The target was Transcription regulator PadR N-terminal domain-containing protein.

Target sequence: MMNIEEYMKTEITNKLISTPMKLLLIIGLLYEETQEWPGVSEIYTQINRNTHVWYNWQDFFLQQGLIEIKETKSAVGSTKKIVILTEKGRKIYELLKDCMDRLALIENEK

Starting minibinder: DKANEELIEILEELIAFIEKLKEEAASDDENRGIVELLEQFLVNLDEYRMERLREEERERRRQ

Computed backbone of the complex, before any changes:
């Protein structure tokens, strides 16, 4: 059973996947786990709350058409930013996930 | 051994597929950043593949 935490700890992820690609992988994995697009705070949890990592790449993702950001209200009324993969973003995510799943499977067979 | 050979084969298949995707993305200047991400991923995959090949060669020479 490989959850998102386990994906982020593998040697393959750390050697092969650049920071922006790790962020796209995180967004897609959170969506598949919950069937809801994540808030930025949920992404921060996956990167040890290094918020500058997200903001270094947010504009790039928007400029390249890989994500959209929507604002909504939380249950307590505060503003929440939701990160959504676009069609392009999902294609990159699916590529990354397929690559990681195939490579991780072989490594675990050792 | 067999596991390492399977890994090299998968890496070669992934590299070829990603090169095709990069070529398709490069047809549109708006995808320049995506092409750069794919290029970096290809570099990383090829370096990993070459590392696996060198280890296979070293093991073969030990026998």
């Amino acid at each position: 059973m490989m959850n998102i935490e386990e994906y982020m700890k593998t040697e393959i992820t750390n050697k092969l996947i650049s920071t922006p690609m790790k962020l796209l992988l995180i967004i897609g994995l959170l969506y598949e786990e919950t069937q809801e697009w994540p808030g930025v705070s949920e992404i921060y949890t996956q990167i040890n709350r290094n918020t500058h990592v997200w903001y270094n790449w947010q504009d790039f993702f928007l400029q390249q058409g890989l994500i959209e950001i929507k604002e909504t209200k939380s249950a307590v009324g505060s503003t929440k930013k939701i990160v959504i993969l676009t069609e392009k973003g999902r294609k990159i995510y699916e590529l990354l996930k397929d690559c990681m799943d195939r490579l991780a499977l072989i490594e675990n067979e050792k | 051994d067999k596991a390492n050979e399977e890994l090299i084969e998968i890496l070669e298949e992934l590299i070829a597929f990603i090169e095709k995707l990069k070529e398709e993305a490069a047809s549109d200047d708006e995808n320049r950043g995506i092409v750069e991400l794919l290029e970096q991923f290809l570099v990383n995959l090829d370096e990993y593949r070459m590392e696996r090949l060198r280890e296979e060669e070293r093991e073969r020479r030990r026998q």

All structures and binding effects below, however plausible, were computed rather than measured.

The design carrying I34→V/F41→Y was predicted to bind far worse than its parent, the starting sequence. On the binder's second helix, I34 had rested against target L66, and F41 had sat among target L16, I17, M21, L96 and C99. The mutant could not be placed reliably. A hydroxyl may be costly in such nonpolar surroundings, though shortening I34 could also have contributed.

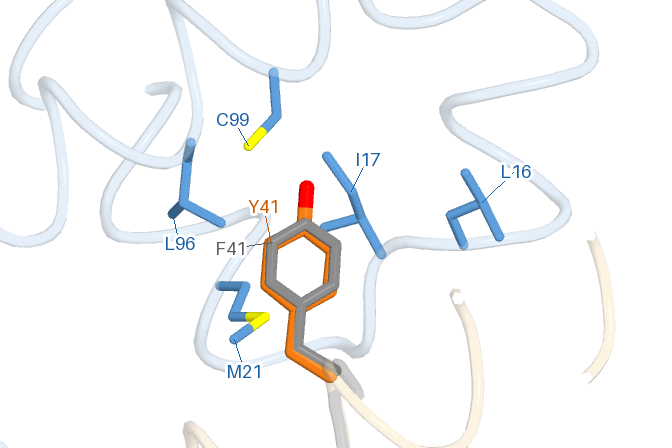
F41→Y near target L16, I17, M21, L96 and C99, with the old side chain gray, the new one orange and target residues blue. Here and below, any dashes link polar atoms that lie close in one sampled model; the text counts only contacts that most of the models share.

With F41→M/Y48→V installed, the model indicated a much inferior binder, with no dependable pose. Methionine kept position 41 nonpolar but replaced a rigid ring with a flexible chain. Farther along the helix, valine could not reproduce the hydrogen bond from Y48 to target E107, and had less reach toward target L16.

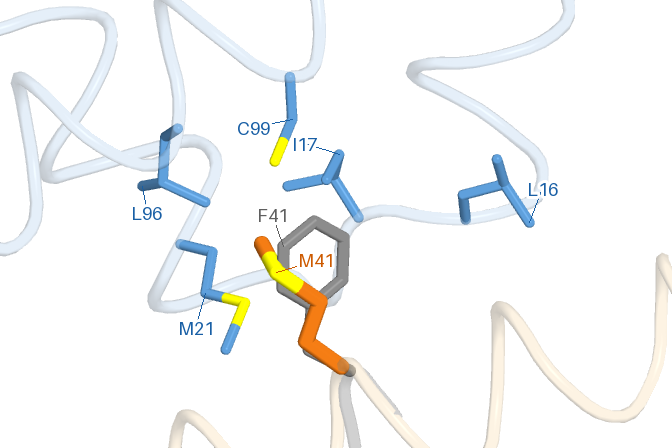
F41→M near target L16, I17, M21, L96 and C99.

With L37→I/L38→I in place, predicted binding fell sharply. Binder position 37 kept target F60 but exchanged P20 for M21. Position 38, which had grazed target M21, I92 and L95, now grazed only I92. These shifts seemed modest for so large a loss; adjacent β-branched residues may also have suited the second helix poorly.

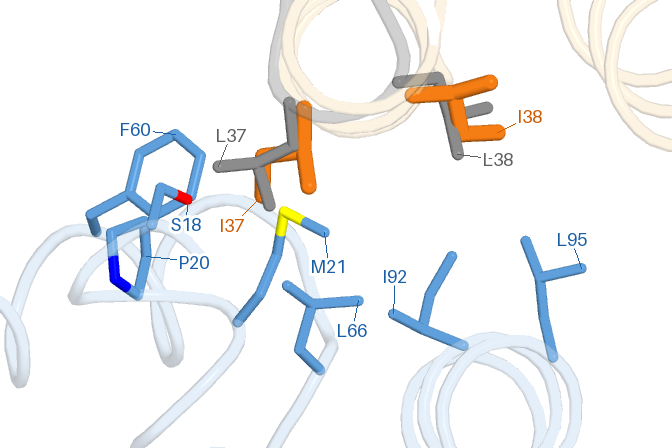
L37→I/L38→I near target P20, M21, F60, I92 and L95.

When I10→V/L38→Y was introduced, the modelled complex was tighter, and this design became the parent. On the first helix, V10 kept isoleucine's contacts with target R102 and I106. Y38 settled against target L95, which leucine had only brushed. The ring's longer reach was a plausible source of the gain, but neither mutation was tested alone.

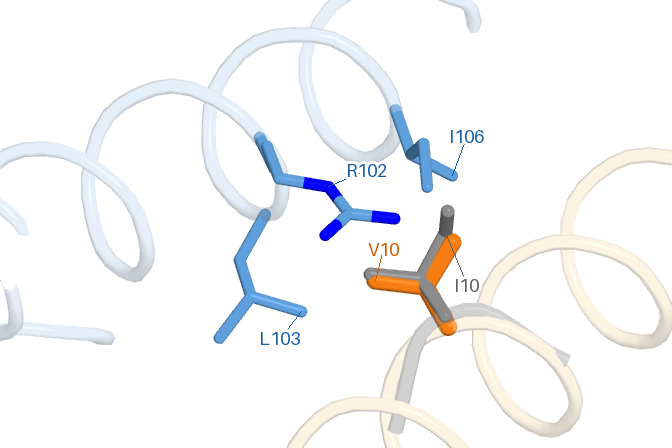
I10→V near target R102, L103 and I106.

The predicted effect of N44→F on binding was strongly negative. Binder N44 had lain against target L16 and hydrogen-bonded to its backbone. Phenylalanine could not make that bond, and no trustworthy pose emerged. The site probably needed a compact polar group to satisfy the target's main chain.

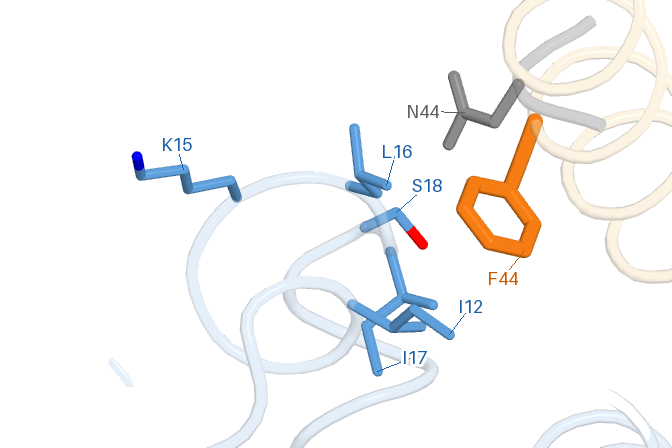
N44→F near target K15, L16, I17 and S18.

Swapped into the parent, L11→M/L37→E impaired computed binding and shifted the pose. Binder position 11 moved from target L103 to C99, while position 37 left target P20 and F60 for W57. Binder E6 gained a salt bridge to target R102, which did not make up the loss. A carboxylate was probably a poor match for the nonpolar patch that L37 had covered.

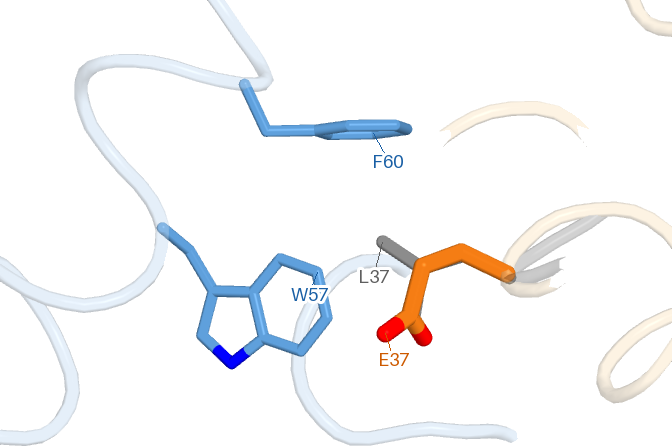
L37→E near target W57 and F60, with the old binder laid onto the new pose.

The design carrying E6→H/N44→L was predicted to underperform the parent by a wide margin, and its placement was uncertain. Binder E6 had touched target I106 and lain near the like-charged E109, a repulsion that histidine should have eased. Leucine, although close to asparagine in size, could not hydrogen-bond to the backbone of target L16. Together with N44→F, this suggested that polarity mattered at position 44.

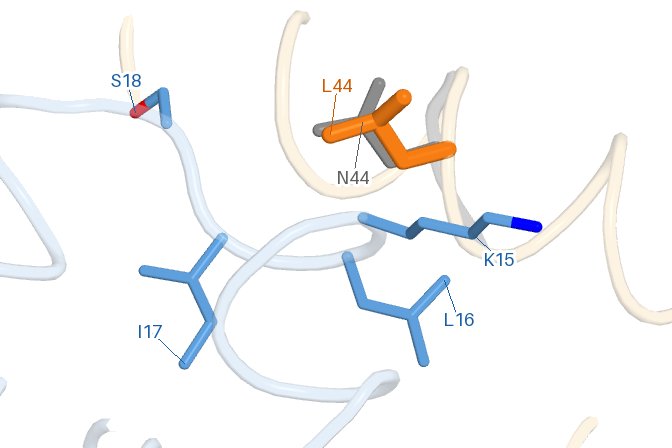
N44→L near target K15, L16, I17 and S18.

With A3→I installed, the model indicated a roughly equivalent binder, and the parent was retained. Both side chains, near the binder's N-terminus, leaned on target K110. The added bulk found no new partner at this edge of the interface.

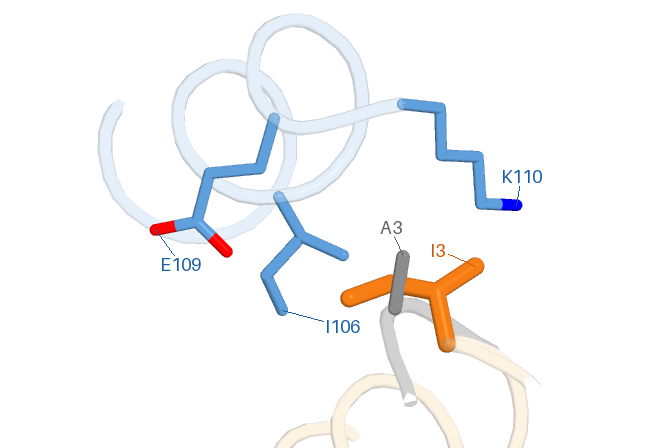
A3→I near target I106, E109 and K110.

With L14→A/N31→D in place, predicted binding fell steeply. L14, midway along the binder's first helix, had covered target C99 and L103, whereas alanine only just reached C99. In the binder's loop, D31 turned a hydrogen bond with target K88 into a salt bridge. Lost nonpolar contact may have outweighed that charge pair, although the mutations were not separated.

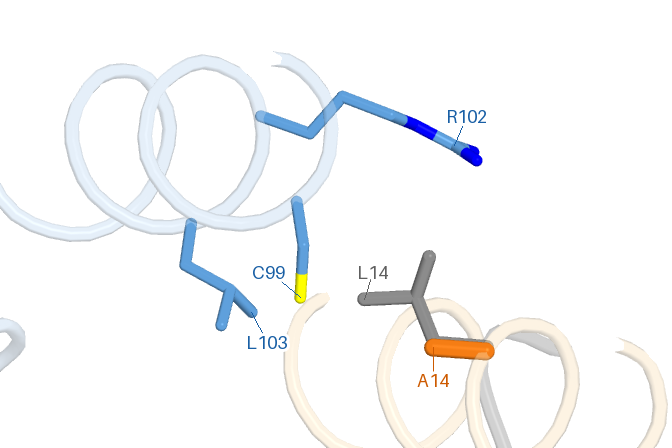
L14→A near target C99, R102 and L103.

When I18→G was introduced, the modelled complex was tighter, and the mutation was carried forward. Binder I18 had pressed against target L95, which glycine scarcely touched. Elsewhere, binder V10 gained target L103, L14 gained target D98, and E30 formed a backbone hydrogen bond with target Q64, while A3 left target K110. Glycine usually destabilizes a helix, but removing the side chain may have let the binder seat better.

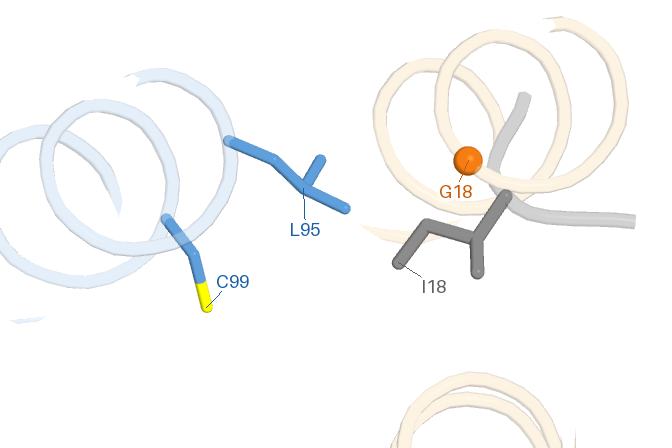
I18→G near target L95 and C99.

The predicted effect of L7→M/L14→T on binding was positive, making this the new parent. Binder M7 kept leucine's contacts with target L103 and I106 and extended to E107. T14 held target C99 but gave up D98 and L103. Binder L45 also gained target L16, while V10 lost target I106. Position 14 could evidently be smaller than leucine in this setting, perhaps because methionine's reach compensated.

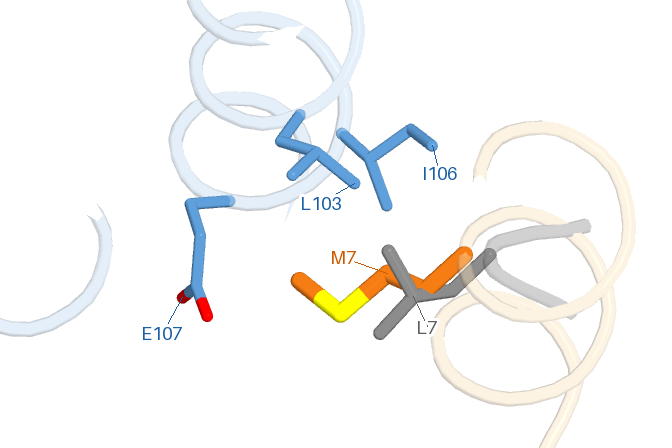
L7→M near target L103, I106 and E107.

Swapped into the parent, L21→V/F41→V severely impaired computed binding. On the binder's first helix, V21 lost leucine's hold on target L95. F41 had spanned target L16, M21, L95, L96 and C99, but valine reached only M21. A new hydrogen bond from binder Q40 to target S18 did not rescue the design. Both valines appeared too short for their sites.

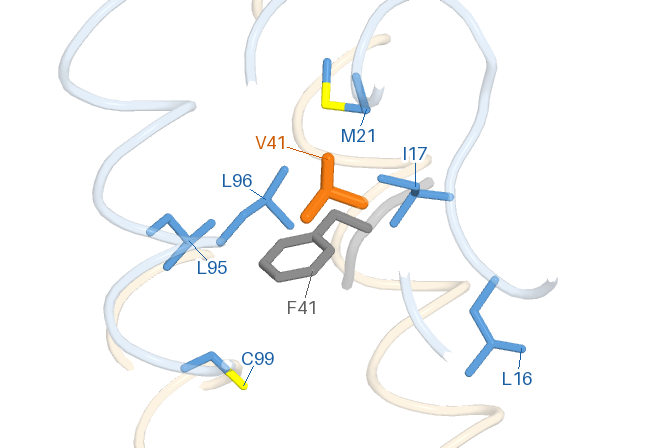
F41→V near target L16, M21, L95, L96 and C99.

The design carrying V10→D was predicted to bind far worse than the parent and had no credible pose. Binder V10 had nestled against target R102 and L103. Aspartate might have paired with the arginine, but it also put a charge beside the leucine. Since isoleucine and valine had both been accommodated, the position seemed to need a nonpolar side chain.

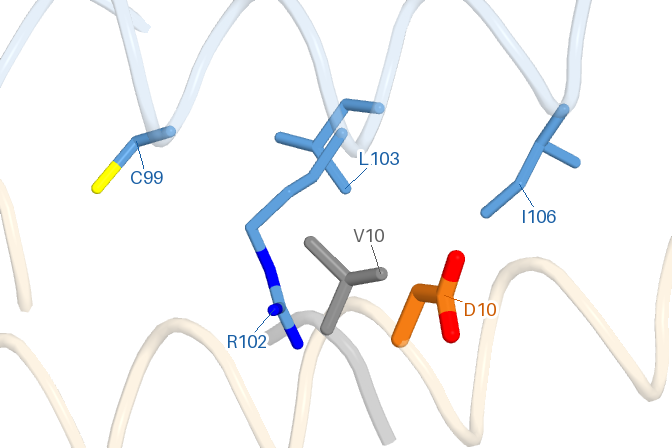
V10→D near target C99, R102, L103 and I106.

With A3→M installed, the binder was expected to be about equivalent, so the parent stood. Methionine lay against target I106, where alanine had touched K110. Changing partners at this end of the helix brought no clear benefit.

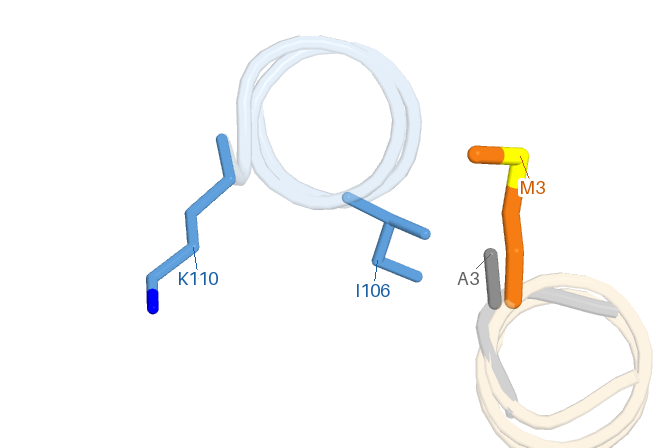
A3→M near target I106 and K110.

With A3→I/S27→A in place, predicted binding stayed about level, and neither mutation was kept. Binder I3 added target I106 to the K110 contact. Position 27, at the far end of the first helix, made no lasting target contact as serine or alanine. Extra contact at position 3 again seemed to count for little.

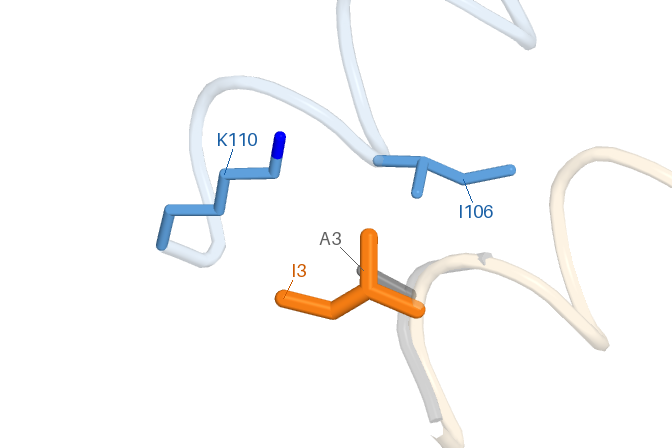
A3→I near target I106 and K110.

When M7→R/E13→Y was introduced, the modelled complex was essentially no different in strength, and the parent remained. Binder R7 kept target L103, lost I106 and formed a salt bridge with E107. Y13 lay against target R102 in place of glutamate's salt bridge, while binder F41 and L45 lost target L16. Gains and losses may have cancelled.

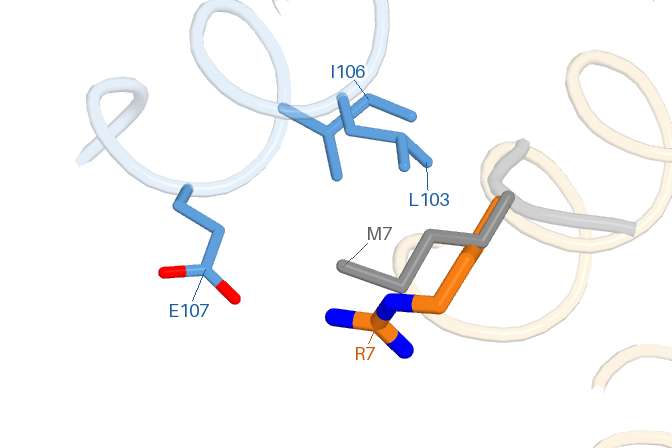
M7→R near target L103, I106 and E107.

The predicted effect of E24→L/F41→P on binding was strongly negative, and the binder could not be positioned with any certainty. Binder E24 had only skimmed target K91, whereas F41 had filled the hydrophobic site between target L16 and L96. Proline was the likelier cause, since it removed the ring and would disrupt backbone hydrogen bonding within the second helix.

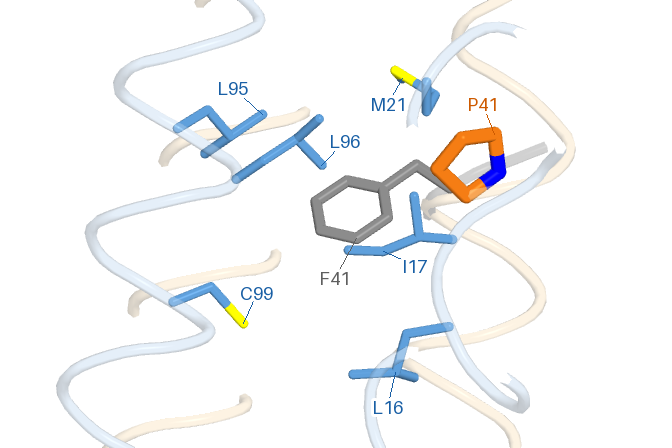
F41→P near target L16, M21, L95, L96 and C99, with the variant laid onto the parent's pose.

Swapped into the parent, E13→Y/F17→M did not appreciably alter computed binding and was not adopted. Binder Y13 gave up the salt bridge to target R102 and only brushed that residue and D98. M17, like F17, grazed target L95, which binder T14 now also touched. With no new salt bridge to replace it, the E13 pairing appeared dispensable.

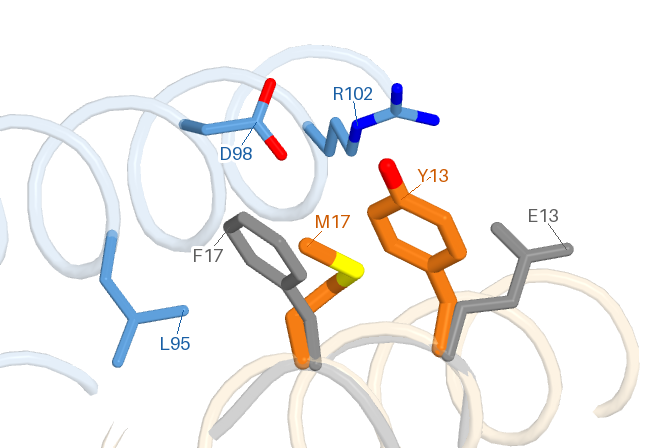
E13→Y/F17→M near target L95, D98 and R102.

The design carrying G33→I/F41→L was predicted to underperform the parent badly, with no reliable pose. G33, at the start of the binder's second helix, had made a backbone hydrogen bond with target Q64, and a branched side chain may have obstructed that approach. Leucine kept position 41 hydrophobic but lacked the broad ring that had reached from target L16 to C99.

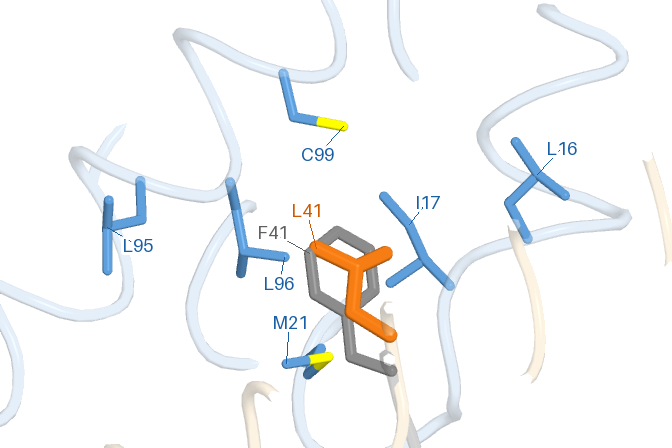
F41→L near target L16, M21, L95, L96 and C99.

The best design overall was therefore the parent reached with L7→M/L14→T. It carried L7→M/I10→V/L14→T/I18→G/L38→Y, had a confidently modelled interface, and was predicted to bind far better than the starting sequence.

Final minibinder: DKANEEMIEVLEETIAFGEKLKEEAASDDENRGIVELYEQFLVNLDEYRMERLREEERERRRQ

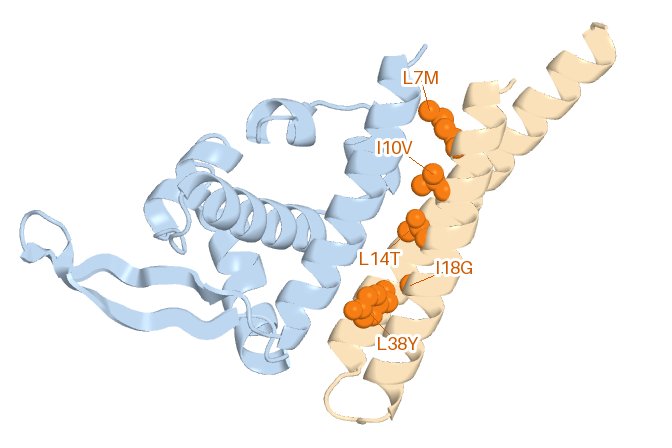
The final complex, with the target pale blue, the binder pale orange and side chains that differ from the start as orange spheres.

The predictions favored a largely nonpolar face centered on the binder's second helix. F41 occupied the site formed by target L16, M21, L95, L96 and C99, and every design replacing it fared far worse, although each also carried another mutation. Around it, the preferred side chains were leucine at 37 against target P20 and F60, tyrosine at 38 against target I92 and L95, and tyrosine at 48 against target K15 and L16. The best-supported polar requirement was binder N44, bonded to the backbone of target L16. Backbone hydrogen bonds from binder E30, G33 and I34 to target Q64 were also retained.

On the first helix, the predictions favored a long side chain at 7 toward target L103 and E107, a nonpolar one at 10 against target R102 and L103, and glycine over isoleucine at 18, with L21 covering target L95. Threonine served at 14, opposite target C99, when paired with M7. Binder positions 3, 13, 17 and 27 tolerated the changes tried. The models argued against acidic residues at 10 or 37, nonpolar replacements for N44, loss of phenylalanine at 41, and relying on a new salt bridge to repay lost hydrophobic contact.